The target was a DUF1122 domain-containing protein.

Target sequence: MFIDIEAFAPLKAVVKRGRFKEEYNVELFLEGERLCHVKIFTGRPPYYTPWAEVFNINPVFIGTEWEEKIYCALHRLMSPGDILYVEYVDDRETFIALQKGEAPEATRLGALLRKCGFKIVKNWYHPEGGLEGGMKLQAVKV

Starting minibinder sequence: MSEAQKEFIELAKRVLKAFSSFLTKEEIRQALRLIEQGARNGKNLREALEEFEEWIEEVAEENRRR

Computed backbone of the complex, before any changes:
């Protein structure tokens, strides 16, 4: 995965290298307002697939066109088989739906990710944070 | 899951345990994701294990420099 900040336009992307050469951290802004953090693993071919993880999502932007723009931009940066994780801890509608036993792909977040071209793989539910890391949906570019 | 995939996971987890004191919790989570990927994607699991070991050594070395 190559990080092209123009994929996020008109959102401003601030990109920093992570702790190792395959890791990048992207903070996304709309007119000075922070939207989310995206952690990117660029992969280690041939066996280790790139992934992106969206977290620390500003709740003001959940359900807006700007949320969709982020996921669809990530989809454009990815290749088939690349993995997307999206935190839903502050996405009340998705959280409640999952707690009631709705299929992840049928939730608000699941449907939005599918609209951007992802297939939903699973729901990671770890409220303590654990090694699997919080509450997130896992998706894959098809 | 094949016997070869089970062996890969076991060996990769032993490598992770050996390096765990040099890794942050976030890096341990990353390592666990790599173990799953290596087992799933690897057509040559010996090579996948070698790449995993190389990655973890690089991360541990970066942490020592800080």

All structures and binding outcomes described here came from a structure prediction model, and none was measured.

Round 1 made N44H in a loop and F52W in helix 3 of the starting design, the first baseline. Computed binding went down sharply. The binder's Asn44 and Phe52 had only grazed target Tyr47 and Tyr48, respectively, and the variant could not be placed reliably on the target. Such light contacts did not explain the loss, although a bulkier ring at 52 may have disturbed the binder's own packing. Neither substitution was kept.

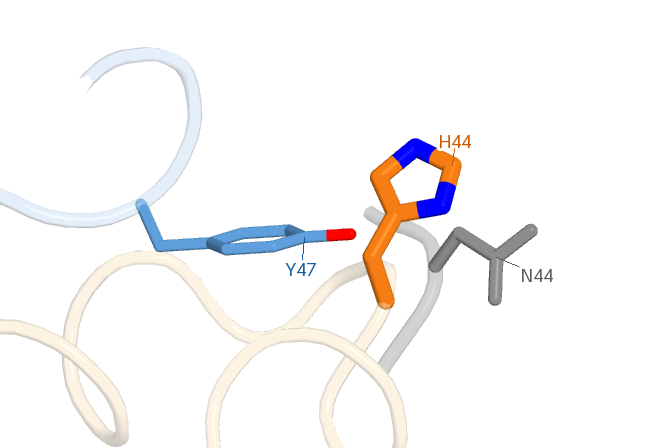
N44H beside target Tyr47, with the old side chain in gray, the new one in orange and the target in blue. These views use one predicted model apiece and draw its polar contacts as dashes; the text follows the consensus of the predictions, so the two can differ.

Round 2 combined R33H, E36P and N41A in helix 2, and predicted binding was reduced. Binder Arg33 had lain against target Trp51 and Tyr85 and formed a salt bridge with Glu53, while binder Asn41 had hydrogen-bonded to target Thr49 and the Tyr47 backbone. Glu36 had no consistent partner. The variant had no dependable bound structure, but lost polar contacts and a helix-distorting proline were both plausible causes. The baseline stood.

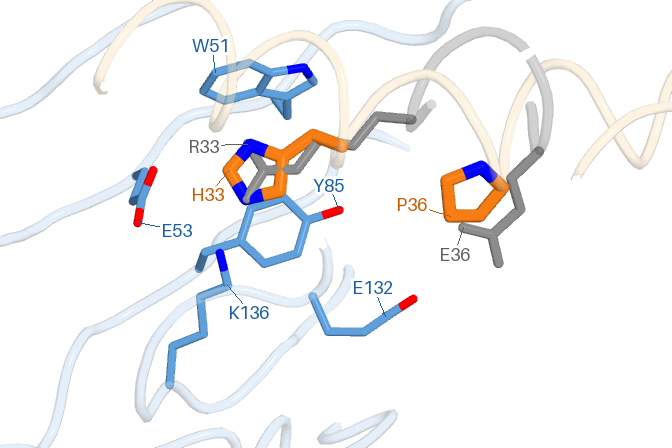
R33H and E36P with target Trp51, Glu53 and Tyr85.

Round 3 placed F52Y and W55R in helix 3. The variant was far less likely to bind, by the model, and was dropped. Binder Trp55 had rested on target Phe20 and Arg44, whereas Phe52 hardly reached the target. With the new binding geometry uncertain, the loss could not be traced to either substitution.

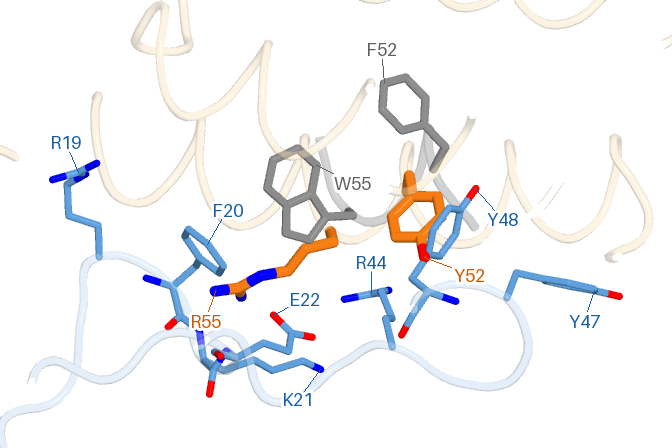
W55R and F52Y, laid onto the earlier design's pose, near target Phe20, Arg44 and Tyr48.

Round 4 introduced Q30F and G38A in helix 2. Predicted binding was improved, and both entered the baseline. Binder Gln30 had touched target Phe41 and hydrogen-bonded to Trp51. Phe30 gave up that bond but contacted both rings, along with target Phe20, Glu23 and Lys39, suggesting that an aromatic side chain suited this ring-rich patch. Binder Ala38 set a methyl group against target Tyr48, which glycine had only skimmed, and may also have steadied the helix. Their contributions could not be separated.

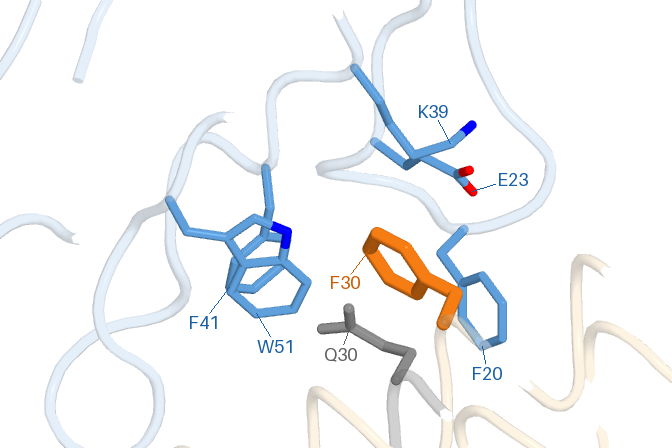
Q30F among target Phe20, Glu23, Lys39, Phe41 and Trp51.

Round 5 tried L34M and E36P in helix 2, and computed binding went down. Binder Met34 retained leucine's contacts with target Phe41, Tyr48 and Trp51 but lost Phe20. Pro36 gave up only a faint contact with target Tyr85. However, proline lacks the amide hydrogen that a helix uses for backbone bonding, so it may have cost more than its contacts suggested. Both were discarded.

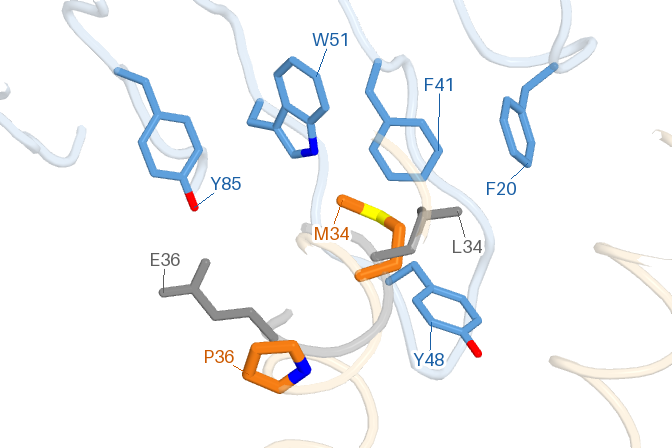
L34M and E36P with target Phe20, Phe41, Tyr48, Trp51 and Tyr85.

Round 6 paired the reversion F30Q with Q37N in helix 2. This design was expected to be a much weaker binder and was set aside. It removed the broadly packed Phe30 ring and shortened binder Gln37, which had touched target Trp51 and hydrogen-bonded to Tyr85. No trustworthy complex emerged, so the loss of aromatic packing remained only a possible explanation.

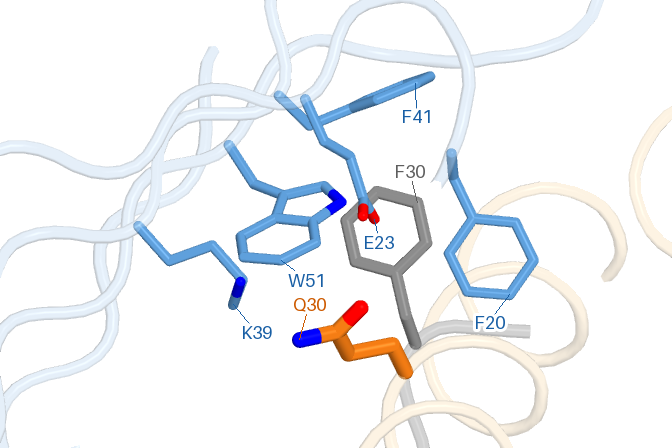
F30Q with target Phe20, Phe41 and Trp51.

Round 7 made R29H and Q37S in helix 2. Computed binding went up substantially, giving a new baseline. Binder Arg29 had formed salt bridges with target Glu53 and Glu87 but sat near the positive Lys39. His29 hydrogen-bonded to target Glu53 and touched Leu131, perhaps with less repulsion. Binder Ser37 stayed against target Trp51 and exchanged the bond to Tyr85 for bonds to the backbone and side chain of Thr49, while binder Glu36 took over target Tyr85. Either substitution could have driven the gain.

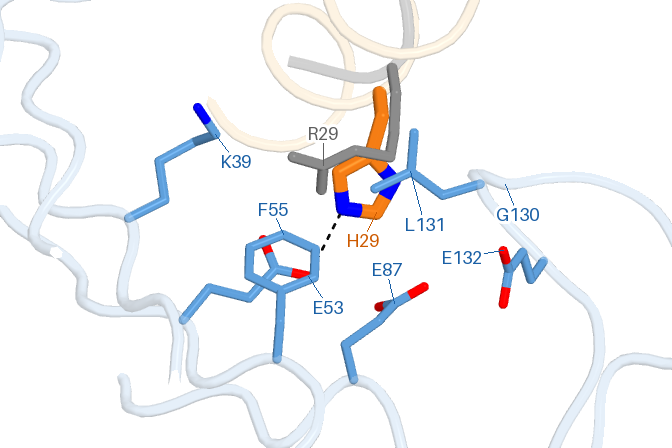
R29H near target Lys39, Glu53, Glu87 and Leu131.

Round 8 tested R40I in helix 2 and E51D in helix 3. Predicted binding was essentially unchanged, so the baseline stayed. Binder Ile40 still met target Ile83 but could not make arginine's hydrogen bond to Thr49. The shorter Asp51 preserved the salt bridge to target Arg44, touched Tyr47 and hydrogen-bonded to Tyr48. These changes may have been minor or may have offset each other.

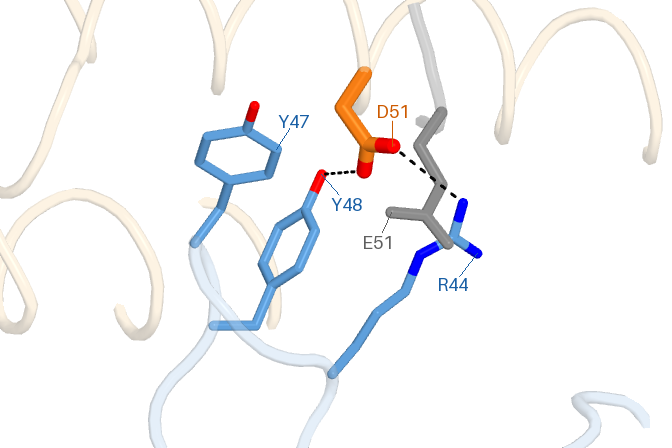
E51D with target Arg44, Tyr47 and Tyr48.

Round 9 brought together E36P and R40A in helix 2 and N44H in the loop. Predicted binding was greatly reduced, and none was retained. Binder Pro36 lost the hydrogen bond to target Tyr85, and Ala40 no longer reached target Thr49 or Ile83. His44 lay against target Tyr47 as asparagine had. Proline had now appeared in three unfavorable variants, pointing to helix distortion, though it always came with other substitutions.

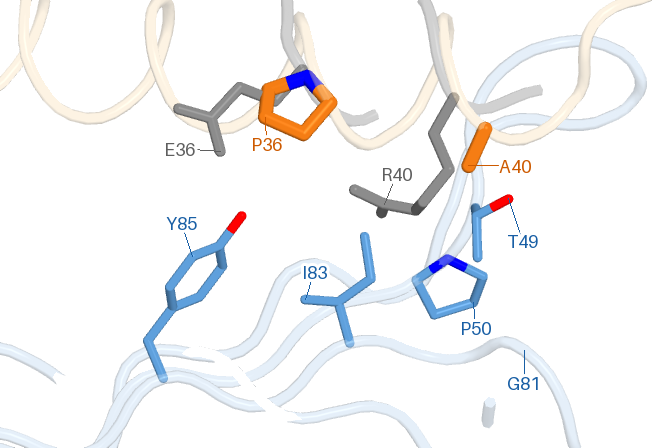
R40A and E36P near target Thr49, Ile83 and Tyr85.

Round 10 made E36Q in helix 2 and V59T in helix 3, leaving the design about as likely to bind, by the model. Binder Gln36 maintained the hydrogen bond to target Tyr85, suggesting that this contact needed no negative charge. Thr59, similar in shape to valine, stayed on target Phe20, although a backbone hydrogen bond to target Arg19 disappeared. The pair was not adopted.

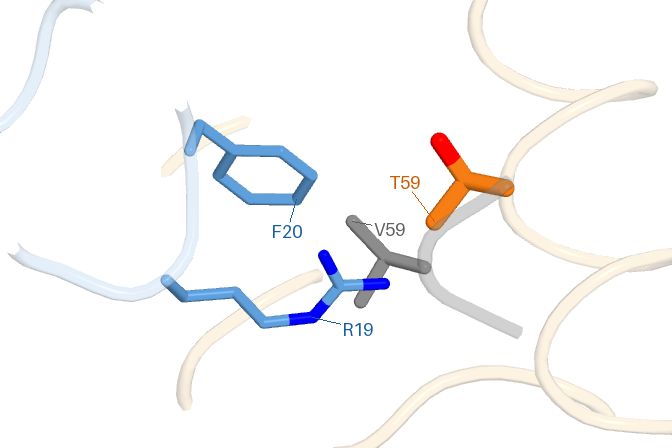
V59T beside target Arg19 and Phe20.

Round 11 combined S37N and A38V in helix 2 with N63E in helix 3. Computed binding went down steeply, and the baseline held. Binder Asn37 kept the bond to the target Thr49 backbone but lost the one to its side chain. Val38 still touched target Tyr48, and Glu63 turned a hydrogen bond with target Arg19 into a salt bridge. Nearby, binder Glu36 lost its bond to target Tyr85, so the larger residues at 37 and 38 may have displaced the helix.

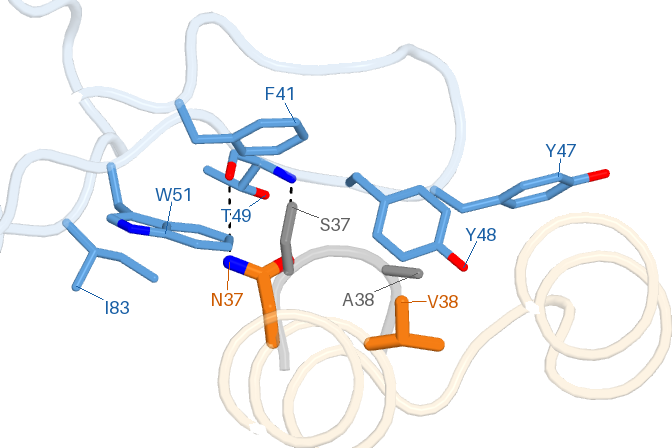
S37N and A38V with target Tyr48, Thr49 and Trp51.

Round 12 tried R33K and A38V in helix 2. The result was expected to be a weaker binder and was not kept. Binder Lys33 reproduced arginine's salt bridges to target Glu53 and Glu87, and Val38 remained on target Tyr48. The losses were among their neighbors: binder Leu34 and Ser37 left target Trp51, and Ser37 lost a bond to target Thr49. Valine, branched and less suited to helices than alanine, may have crowded this spot, but an effect of lysine could not be excluded.

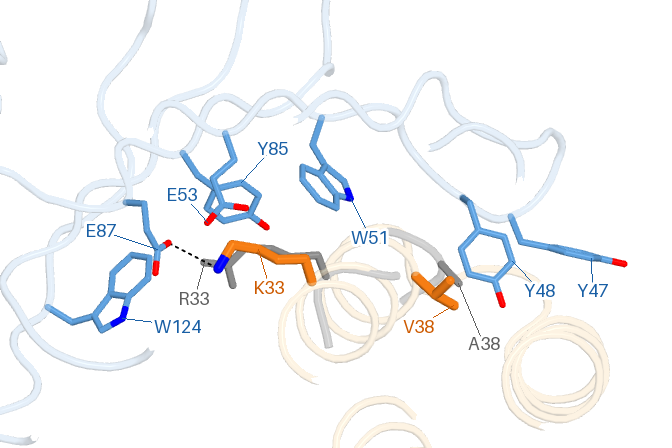
R33K and A38V with target Tyr48, Trp51, Glu53 and Glu87.

Round 13 introduced E27Q and F30V in helix 2 and E47L in helix 3. Predicted binding was strongly reduced, and all three were dropped. Neutral Gln27 lost the binder's salt bridge to target Arg19. Val30 no longer reached target Phe41, while Leu47 touched target Tyr47 as glutamate had. The missing charge pair and a less completely filled aromatic patch were both reasonable explanations.

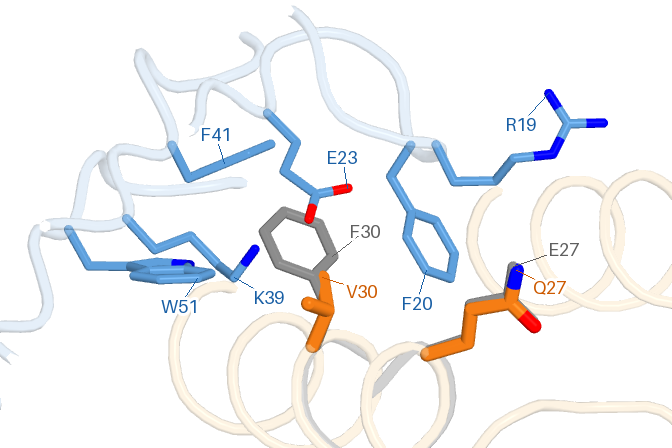
F30V and E27Q near target Arg19, Phe20, Phe41 and Trp51.

Round 14 made E27D and S37E in helix 2 and N44Y in the loop. By the model, this variant was much less likely to bind, so the baseline remained. Binder Asp27 conserved the salt bridge to target Arg19, and Tyr44 contacted target Pro46 as well as Tyr47. Glu37 abandoned target Thr49 and bonded to Tyr85, which binder Glu36 ceased to do. This fitted a preference for a small residue at 37 without proving it.

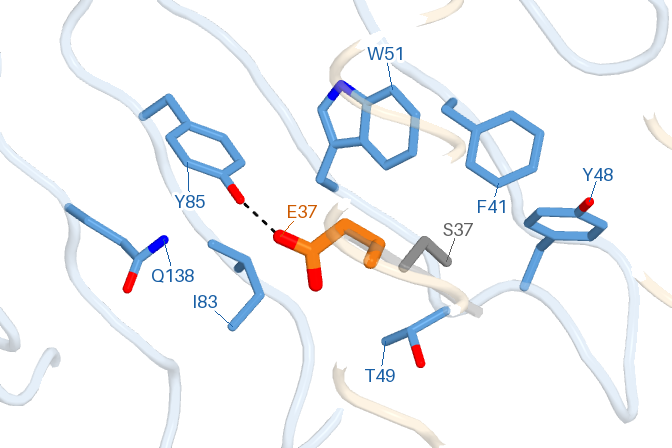
S37E with target Thr49, Trp51 and Tyr85.

Round 15 paired H29Y in helix 2 with I56V in helix 3, and computed binding stayed about level. Binder Tyr29 kept a hydrogen bond to target Glu53 and added one to Lys136, but left Leu131. The smaller Val56 lost isoleucine's contact with target Phe20. Position 29 appeared to tolerate another hydrogen-bonding ring. Neither substitution was carried forward.

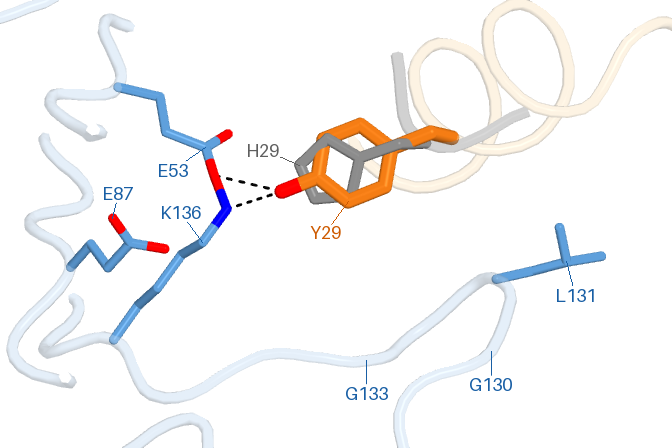
H29Y near target Glu53, Leu131 and Lys136.

Round 16 tested F8I in helix 1 and E47Q in helix 3. Predicted binding was reduced, and the pair was rejected. Contacts at these sites offered no explanation: binder position 8 had no consistent target partner before or after, and Gln47 still lay on target Tyr47. Elsewhere, binder Arg33 lost its salt bridge to target Glu87, but that had also happened in neutral rounds. An effect on the binder's own fold was possible.

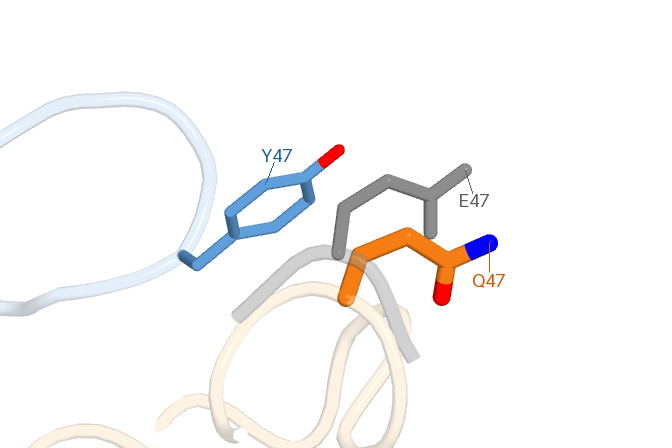
E47Q beside target Tyr47.

Round 17 combined L32R and R40A in helix 2 with W55R in helix 3. Computed binding went up, and all three joined the baseline. Where Leu32 had lacked a steady partner, binder Arg32 formed a salt bridge with target Glu132. Binder Arg55 gave up tryptophan's packing against target Phe41, Arg44 and Tyr48 but kept Phe20, hydrogen-bonded to the Lys21 backbone and paired with Glu22, despite the nearby positive Arg44. Ala40 lost the bond to target Thr49 and only brushed Ile83. The new charge pairs may have outweighed these losses. W55R and R40A had each appeared in a much poorer variant, so accompanying substitutions or the baseline probably mattered.

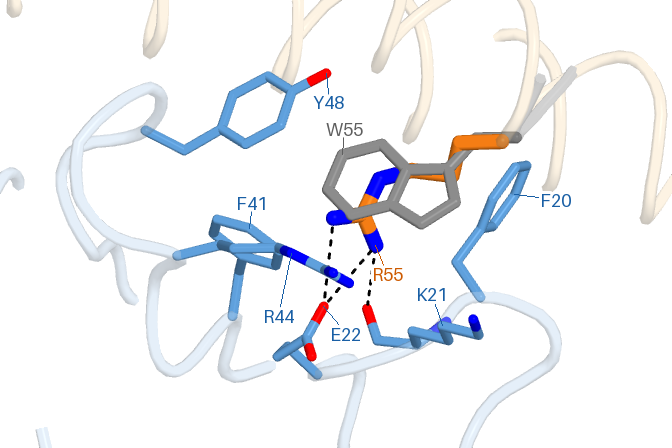
W55R among target Phe20, Lys21, Glu22 and Arg44.

Round 18 made E36S in helix 2 and N44D in the loop. Predicted binding was about unchanged, and the baseline was retained. The short Ser36 lost the hydrogen bond to target Tyr85, while Asp44 stayed against target Tyr47 and binder Asn41 gained a bond to target Thr49. The bond from position 36 thus seemed dispensable, consistent with proline having acted through the backbone.

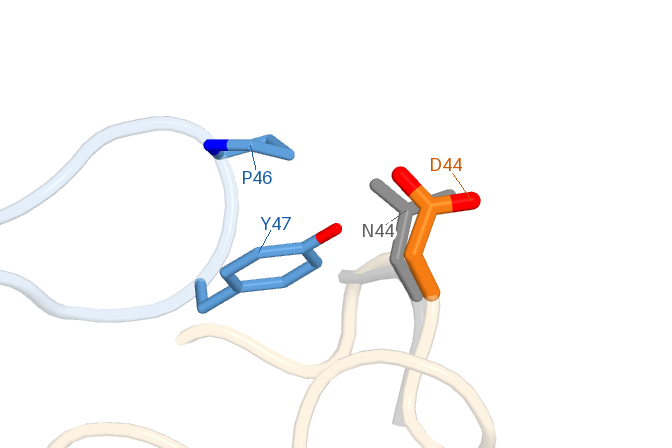
N44D with target Pro46 and Tyr47.

The best design was that of round 17, carrying R29H, Q30F, L32R, Q37S, G38A, R40A and W55R. It was expected to be a far stronger binder than the starting design, and its interface was predicted with confidence.

Final sequence: MSEAQKEFIELAKRVLKAFSSFLTKEEIHFARRLIESAAANGKNLREALEEFEERIEEVAEENRRR

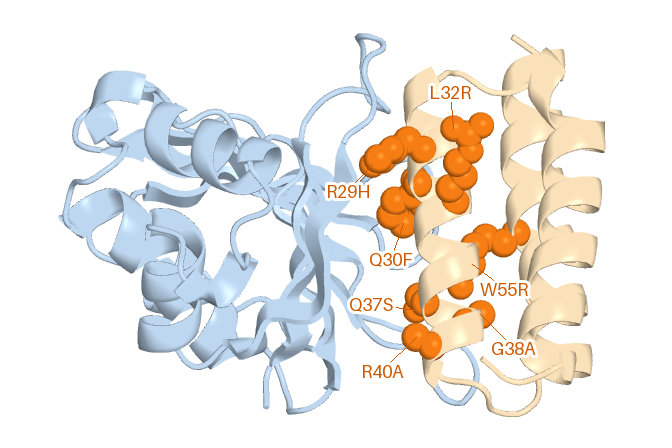
The whole final complex, with the target in pale blue, the binder in pale orange and side chains that differ from the start as orange spheres.

Overall, the predictions favored an unbroken helix 2 laid across the target's aromatic residues, although substitutions always came in groups and each preference was therefore an inference. At the center were a large aromatic at binder position 30 and leucine at 34, both against target Phe41 and Trp51. Small residues suited the next turn: serine at 37 to bond with target Thr49, and alanine at 38 against target Tyr48.

Around this center, the predictions favored complementary polar groups: a hydrogen-bonding ring at 29 facing target Glu53, arginine at 33 for target Glu53 and Glu87, an acid at 27 for target Arg19, and arginines at 32 and 55 for target Glu132 and Glu22, respectively. Binder positions 36, 40, 51 and 59 tolerated some variation. The model disfavored combinations that put proline at 36, asparagine or glutamate at 37, valine at 38, histidine or tyrosine at 44, a larger ring at 52, or a smaller side chain in place of Phe30.